# Computed mutation series for a nanobody against an Immunity protein 63 domain-containing protein

The target is an Immunity protein 63 domain-containing protein from Pseudomonadota.

Target sequence, numbered sequentially from its first residue: MTKIVQAVNAMISNPDKIKSVVPNGQEFFFIYKDKYKWSILKNEQEDYLLFYYAESMDLDEIINLSNSNWQHLNFIKYAVSEIRTREAAESFSELYTVVSEKAYGIDEMFKDIIADMDEDLPF

Starting nanobody, numbered the same way: QVQLQESGGGLVQAGGSLRLSCAASGSIISSLDMGWYRQAPGKQRELLASINRGGITNYADSVKDRFTISRDNAKNTVYLQINSLKPEDTAVYYCNSFRRDSSPSVEDYWGQGTQVTVSS

Here is the predicted structure of the unmutated complex.
Amino acid sequence: MTKIVQAVNAMISNPDKIKSVVPNGQEFFFIYKDKYKWSILKNEQEDYLLFYYAESMDLDEIINLSNSNWQHLNFIKYAVSEIRTREAAESFSELYTVVSEKAYGIDEMFKDIIADMDEDLPF
Amino acid sequence: QVQLQESGGGLVQAGGSLRLSCAASGSIISSLDMGWYRQAPGKQRELLASINRGGITNYADSVKDRFTISRDNAKNTVYLQINSLKPEDTAVYYCNSFRRDSSPSVEDYWGQGTQVTVSS
Repeated sequence: MTKIVQAVNAMISNPDKIKSVVPNGQEFFFIYKDKYKWSILKNEQEDYLLFYYAESMDLDEIINLSNSNWQHLNFIKYAVSEIRTREAAESFSELYTVVSEKAYGIDEMFKDIIADMDEDLPF
Repeated sequence: QVQLQESGGGLVQAGGSLRLSCAASGSIISSLDMGWYRQAPGKQRELLASINRGGITNYADSVKDRFTISRDNAKNTVYLQINSLKPEDTAVYYCNSFRRDSSPSVEDYWGQGTQVTVSS
């Protein structure tokens, strides 16, 4: 298992450490452990891509960069189509789901609905 | 491959307006970071405006009060509205797309350009 797949699995297992999620079209930017800036997207070919940003600027600055500034940005791209393992495909797809659901407040909606089960407590 | 075709240029009097169009094929424009550039004879190409895949726009300071970038996803087309034109706006205007979600590389695509000439 590659180090990036291990890192992705750790992020999936620690969703409370995935914060500051910002959608930009079909791409989601986020911060892990209040330090590591990432984005994840699913492209037109159904490939999952994960970007790590080795920058001091914040996510809002990265999202607002013009075309010409992207050529000078320090980022690393990880693509399922380049890693070519089932583990990468499963892990990247799951991270995309976790991050997108955080962007839309799905976990909080589920928590609220599921709390109705507490009303069925025995006497 | 992304292909870009500009149109809407021409001769216009100072103070006038034009709407430039950039029709894209080979990819959907909401998957691309798009931009408009211009190049006058003997000068370097300069970025005027950009619109990213989420619809966020940026403008060069020299044009931000006069130019507006927009897109129509249904027509797969990006526009540049250029108002209050001055003779110094005379240039070839280029549409550009920037793709960072292709494997293994980051790719740049350019149209052939459309001439804008502003007479006094």

All structures and binding effects described here are computed by a structure prediction model, not measured, and real binding may differ.

## Step 1: tyrosine in place of Gly54, aspartate in place of Ser103

Scored tyrosine in place of Gly54 with aspartate in place of Ser103. Predicted verdict: large loss. In the parent sequence, Gly54 in CDR2 makes a backbone hydrogen bond to target Asn24, and Ser103 in CDR3 hydrogen-bonds to target Glu82. The model finds no trustworthy placement for the double mutant, so its new contacts cannot be read. Tyrosine is far bulkier than glycine, and aspartate would bring negative charge towards Glu82; either may contribute. Both mutations are dropped.

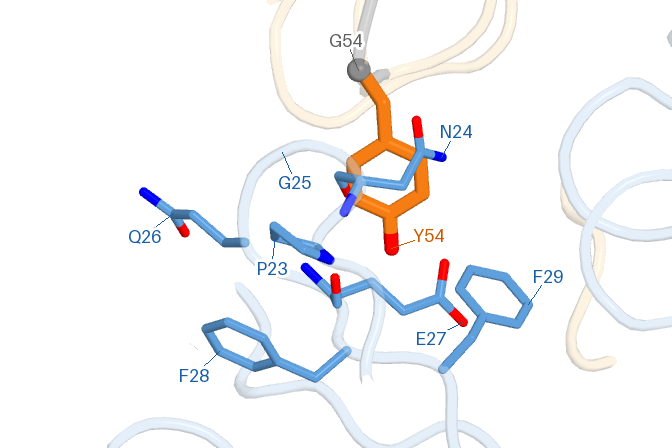
Tyrosine in place of Gly54 near target Asn24, Gly25 and Glu27, laid onto the earlier design's pose, with the old side chain gray, the new one orange and target residues blue. Only one of the repeated predictions is pictured each time, with dashes for its possible hydrogen bonds; the description keeps to bonds found in a majority of the models.

## Step 2: leucine in place of Met34, serine in place of Ile56

The predicted binding call for leucine in place of Met34 and serine in place of Ile56 against the target is a loss. Met34, in CDR1, only grazes target Asn67, and leucine makes no lasting contact. Ile56, in CDR2, rests against target Asn64; serine replaces that packing with a hydrogen bond to the same residue. Perhaps the small polar side chain does not repay the lost hydrophobic surface, though the pair is not separated. The parent sequence stays as it was.

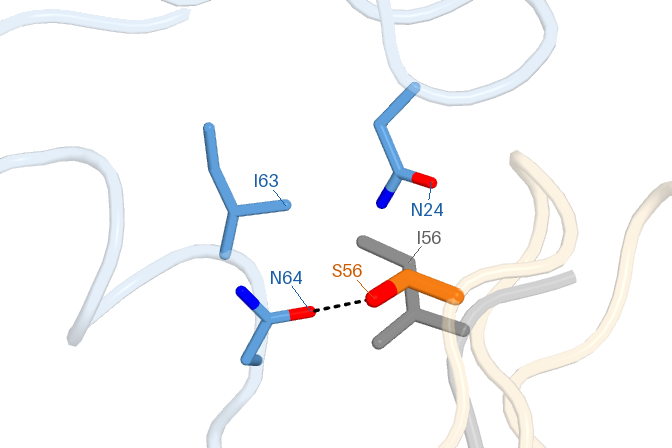
Serine in place of Ile56, with target Asn24, Ile63 and Asn64.

## Step 3: asparagine in place of Ser102

The predicted verdict on asparagine in place of Ser102 is strongly reduced binding. Ser102 lies in CDR3, where its backbone hydrogen-bonds to target Lys77. With asparagine, the model no longer settles on a reliable pose, so the fate of that bond is unknown. Asparagine is larger than serine, and this part of the loop may have little room for the extra size. Ser102 is kept.

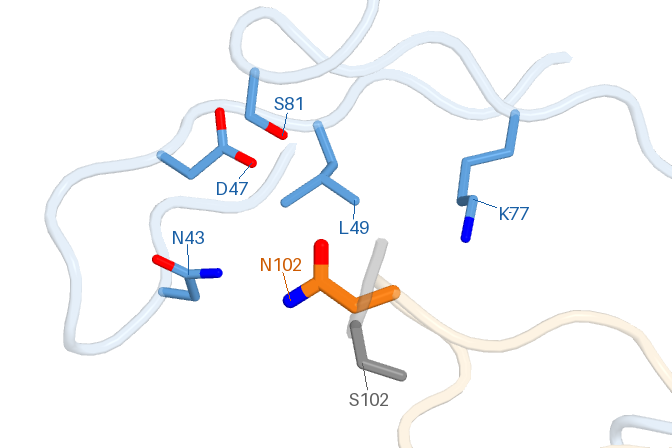
Asparagine in place of Ser102, with target Asn43, Asp47 and Lys77.

## Step 4: aspartate in place of Ser50

Aspartate in place of Ser50 is predicted to strengthen binding to the target, by a plain margin. Ser50, in CDR2, makes only slight contact with target Ser66 and Asn67. Aspartate packs against both, and its side chain hydrogen-bonds to the backbone of Asn67. Nearby, binder Asn58 also comes to rest on Ser66. A longer, polar side chain probably suits this polar patch better than serine does. Asp50 is carried forward into the parent sequence.

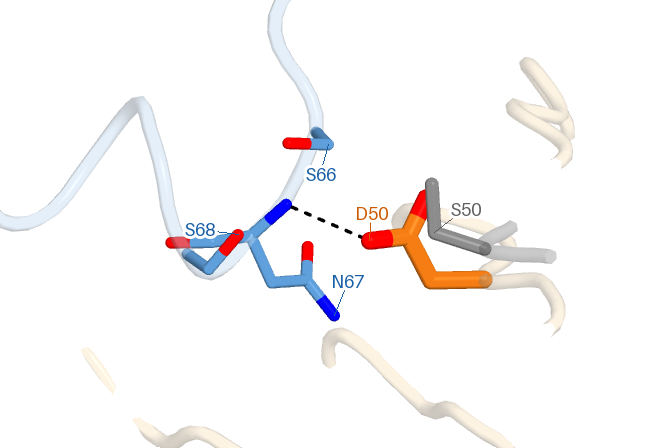
Aspartate in place of Ser50, with target Ser66, Asn67 and Ser68.

## Step 5: tyrosine in place of Gly54, tyrosine in place of Arg100

Scored tyrosine in place of Gly54 with tyrosine in place of Arg100. Predicted verdict: large loss. In the parent sequence, Gly54 offers its backbone to target Asn24, while Arg100 in CDR3 forms a salt bridge with target Glu27 and stacks against target Trp70. The double mutant has no dependable modelled pose. Tyrosine is aromatic but uncharged, so it cannot replace the salt bridge; the added bulk at position 54 may also matter. Neither mutation is kept.

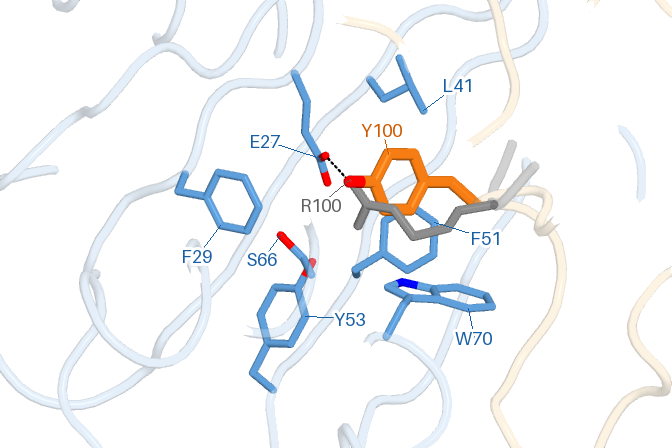
Tyrosine in place of Arg100, with target Glu27, Phe29, Tyr53 and Trp70.

## Step 6: valine in place of Ile28

The predicted binding call for valine in place of Ile28 against the target is no real change. Ile28, in CDR1, makes a backbone hydrogen bond to target Glu44 and also packs against it. Valine keeps the bond but loses the packing. The two side chains are both hydrophobic and differ little in size, which may be why so little is lost. The parent sequence retains Ile28.

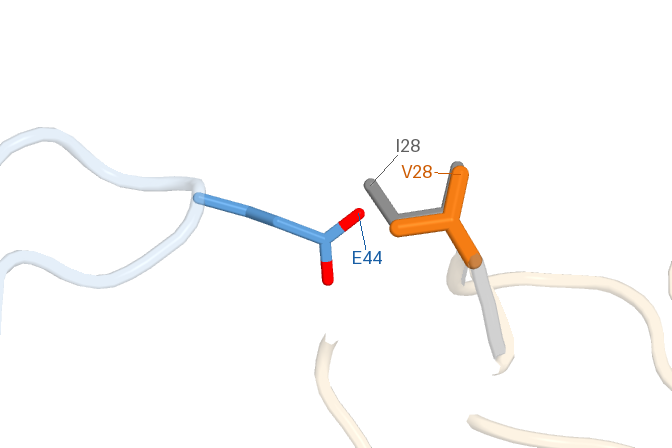
Valine in place of Ile28, with target Glu44.

## Step 7: tyrosine in place of Phe98, tryptophan in place of Pro104

The predicted verdict on tyrosine in place of Phe98 and tryptophan in place of Pro104 is strongly reduced binding. Both positions are in CDR3. Phe98 packs against target Asn67, Trp70 and Gln71, but tyrosine keeps only Gln71. Pro104 gives up a backbone hydrogen bond to target Lys77, and tryptophan merely brushes Lys77 and Glu82. Ser103 also switches its hydrogen bond from Glu82 to target Asp47. Tryptophan's bulk may disturb the loop, but the two mutations are not told apart. Both are discarded.

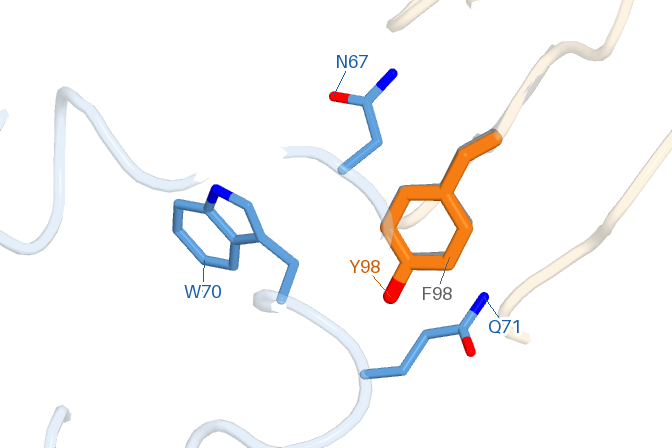
Tyrosine in place of Phe98, with target Asn67, Trp70 and Gln71.

## Step 8: valine in place of Ser31, serine in place of Asp50

Valine in place of Ser31 together with serine in place of Asp50 is predicted to weaken binding to the target severely. Ser31, in CDR1, sits against target Glu44; Asp50 packs on Ser66 and Asn67 and hydrogen-bonds to the Asn67 backbone. No credible pose emerges for the variant. Serine is shorter than aspartate and uncharged, so loss of the Asp50 contacts is a likely contributor, although valine's share is unknown. The parent sequence keeps Ser31 and Asp50.

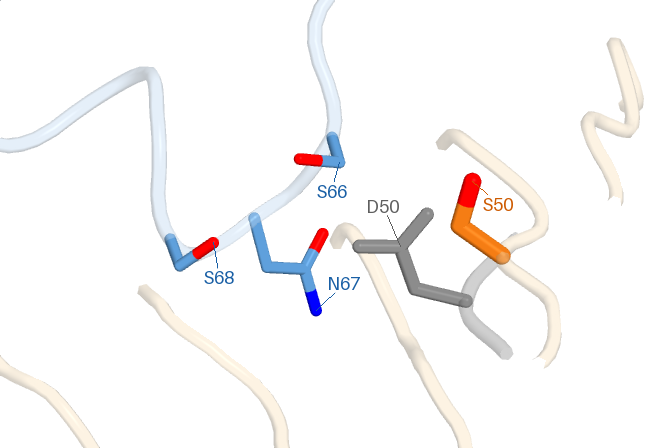
Serine in place of Asp50, with target Ser66, Asn67 and Ser68.

## Step 9: tyrosine in place of Arg100

Scored tyrosine in place of Arg100. Predicted verdict: large loss. This is the step 5 mutation without its partner, so the change at position 100 is enough by itself to spoil the prediction. The parent's Arg100 pairs with target Glu27 and lies on target Trp70; the tyrosine variant again lacks a pose worth interpreting. The likeliest reason is the missing positive charge opposite Glu27. Arg100 remains.

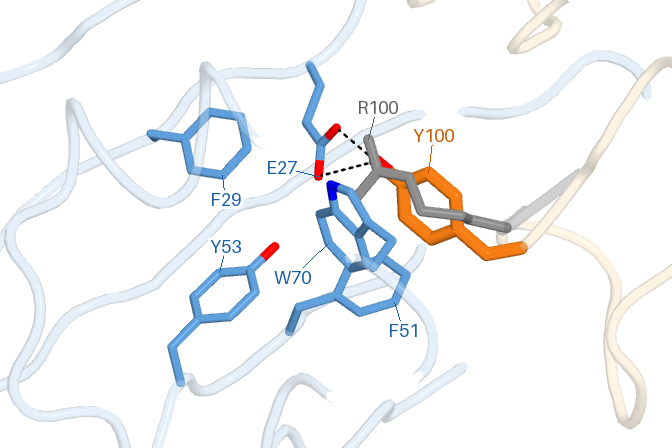
Tyrosine in place of Arg100, with target Glu27, Phe51, Tyr53 and Trp70.

## Step 10: tyrosine in place of Gly54, serine in place of Asp101

The predicted binding call for tyrosine in place of Gly54 and serine in place of Asp101 against the target is a large loss. Gly54 bonds through its backbone to target Asn24. Asp101, in CDR3, packs on target Leu41 and Asn43 and makes a backbone hydrogen bond to Asn43. The variant's placement is too uncertain to show what replaces these contacts. Tyrosine's bulk in place of glycine is a plausible cause, but serine's part cannot be isolated. Both mutations are dropped.

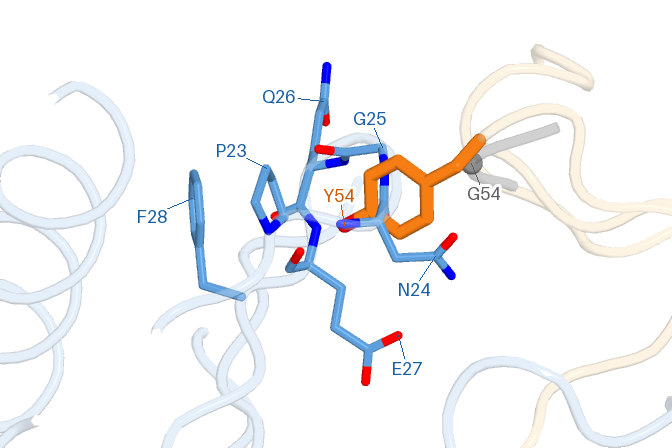
Tyrosine in place of Gly54 near target Pro23, Asn24 and Glu27, laid onto the earlier design's pose.

## Step 11: serine in place of Asp33, glycine in place of Ser103

The predicted verdict on serine in place of Asp33 and glycine in place of Ser103 is strongly reduced binding. Asp33, in CDR1, just touches target Asn67, whereas serine hydrogen-bonds to it. Ser103 loses its hydrogen bond to and packing on target Glu82, since glycine has no side chain, and only light contact with Lys77 and Glu82 remains. One contact gained and one lost do not account for so large a drop. The parent sequence is unchanged.

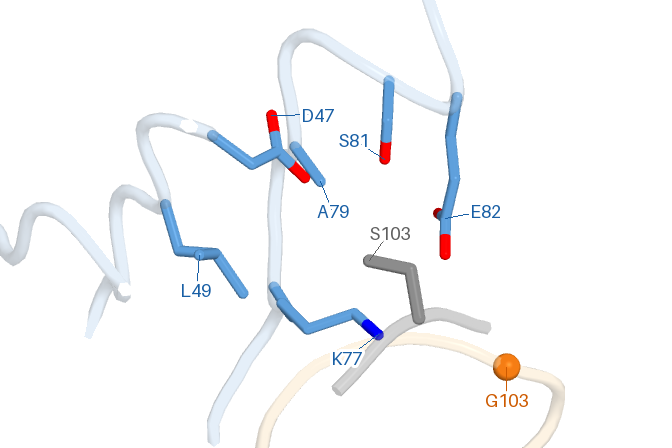
Glycine in place of Ser103, with target Asp47, Lys77 and Glu82.

## Step 12: valine in place of Ile56

Valine in place of Ile56 is predicted to leave binding to the target about unchanged. Ile56 packs on target Ile63 and Asn64; valine keeps only Asn64. The backbone hydrogen bond from Gly54 to target Asn24 also disappears from the model, without a visible penalty. Valine is still hydrophobic, which may be enough here. Ile56 stays.

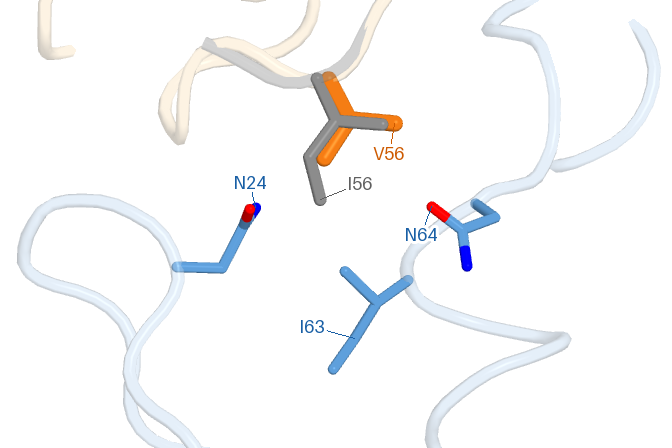
Valine in place of Ile56, with target Asn24, Ile63 and Asn64.

## Step 13: alanine in place of Ser31, leucine in place of Phe98

Scored alanine in place of Ser31 with leucine in place of Phe98. Predicted verdict: neutral. Alanine loses the contact Ser31 makes with target Glu44, and leucine keeps only Gln71 of the three target residues that Phe98 touches. Leucine remains hydrophobic, which may preserve what matters at position 98. The parent sequence carries on with Ser31 and Phe98.

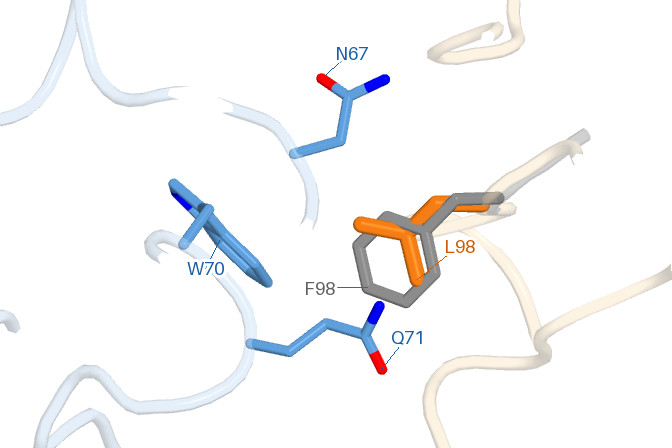
Leucine in place of Phe98, with target Asn67, Trp70 and Gln71.

## Step 14: glutamate in place of Ile28, valine in place of Asp101

The predicted binding call for glutamate in place of Ile28 and valine in place of Asp101 against the target is a loss. Glutamate keeps the backbone bond to target Glu44 but sets like charges close together, a probable cost. Valine gives up Asp101's contacts with Leu41 and Asn43 for a backbone hydrogen bond to Lys77. Arg100 gains target Phe51 and Tyr53, while Arg99 loses its salt bridge with Glu44. The mutations are not separated, and neither is kept.

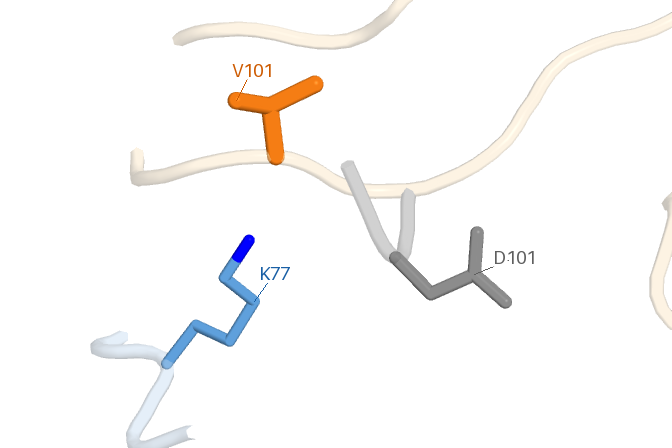
Valine in place of Asp101 near target Lys77, with the old binder laid onto the new pose.

## Step 15: threonine in place of Asp101, asparagine in place of Asp108

The predicted verdict on threonine in place of Asp101 and asparagine in place of Asp108 is greatly improved binding. Threonine abandons Leu41 and Asn43 and only skims target Phe75 and Lys77; position 108, late in CDR3, touches Gln71 lightly before and after. Arg100 now packs on Phe51 and hydrogen-bonds to Tyr53, and Leu47 in the framework reaches Ser68. Salt-bridge and hydrogen-bond contacts from Arg99, Ser102 and Ser103 are lost. The better-seated Arg100 may help, but it gains the same partners in step 14, so it is not a full explanation. Both mutations join the parent sequence.

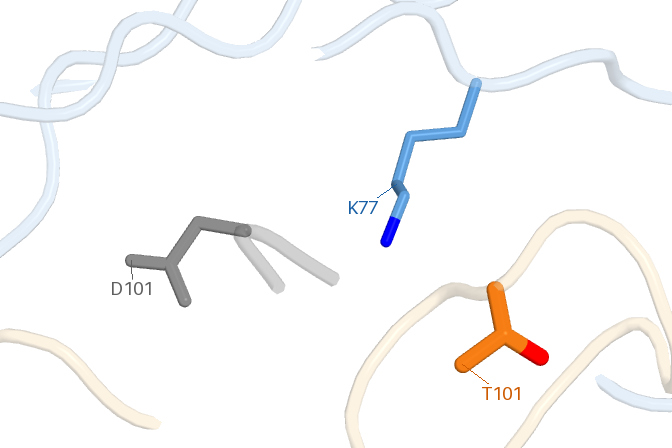
Threonine in place of Asp101 near target Lys77, with the old binder laid onto the new pose.

## Step 16: serine in place of Asp50

Serine in place of Asp50 is predicted to weaken binding to the target severely. The parent's Asp50 packs on target Ser66 and Asn67 and hydrogen-bonds to the Asn67 backbone; with serine, no pose can be trusted. As the only mutation here, it ties the loss to position 50. Serine probably cannot replace aspartate's longer, charged side chain. Asp50 stays.

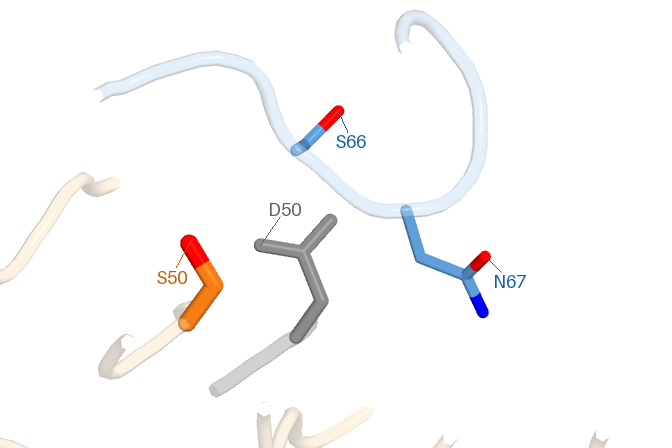
Serine in place of Asp50, with target Ser66 and Asn67.

## Final sequence

The best design is the product of step 15, which carries Asp50, Thr101 and Asn108. It is predicted to bind far better than the starting nanobody, with a confidently modelled interface.

Final nanobody: QVQLQESGGGLVQAGGSLRLSCAASGSIISSLDMGWYRQAPGKQRELLADINRGGITNYADSVKDRFTISRDNAKNTVYLQINSLKPEDTAVYYCNSFRRTSSPSVENYWGQGTQVTVSS

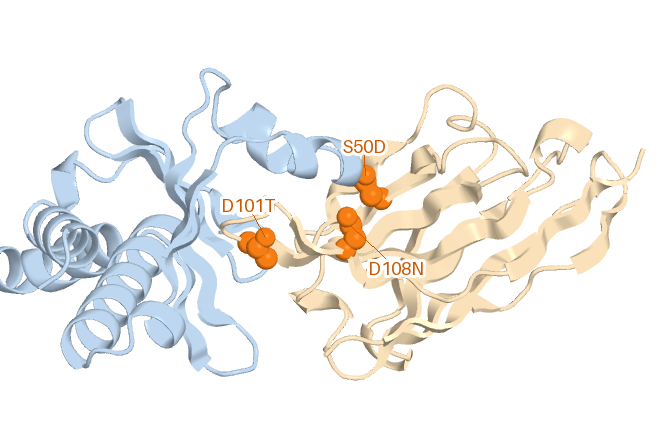
The whole final complex, target pale blue and binder pale orange, with side chains that differ from the start as orange spheres.

## What this target wants from a binder

The predictions favor an arginine at binder position 100, where it can pair with target Glu27 and lie among Phe51, Trp70 and Phe75; tyrosine fails there even alone. They favor aspartate at position 50, facing Ser66 and the Asn67 backbone, over serine.

Position 102 favors small serine over asparagine, and in the final model its side chain bonds to the Lys77 backbone. Positions 28 and 56 tolerate valine for isoleucine. Polar or charged replacements there coincide with losses, but always alongside another mutation. Position 98 appears to accept leucine; tyrosine was tried only with a bulky tryptophan at 104.

Glycine at position 54 looks safest, since tyrosine accompanies a large loss each time, though never alone. At position 101, threonine appears in the best design, but its share is not separated from that of Asn108. Near Glu44, added negative charge is best avoided.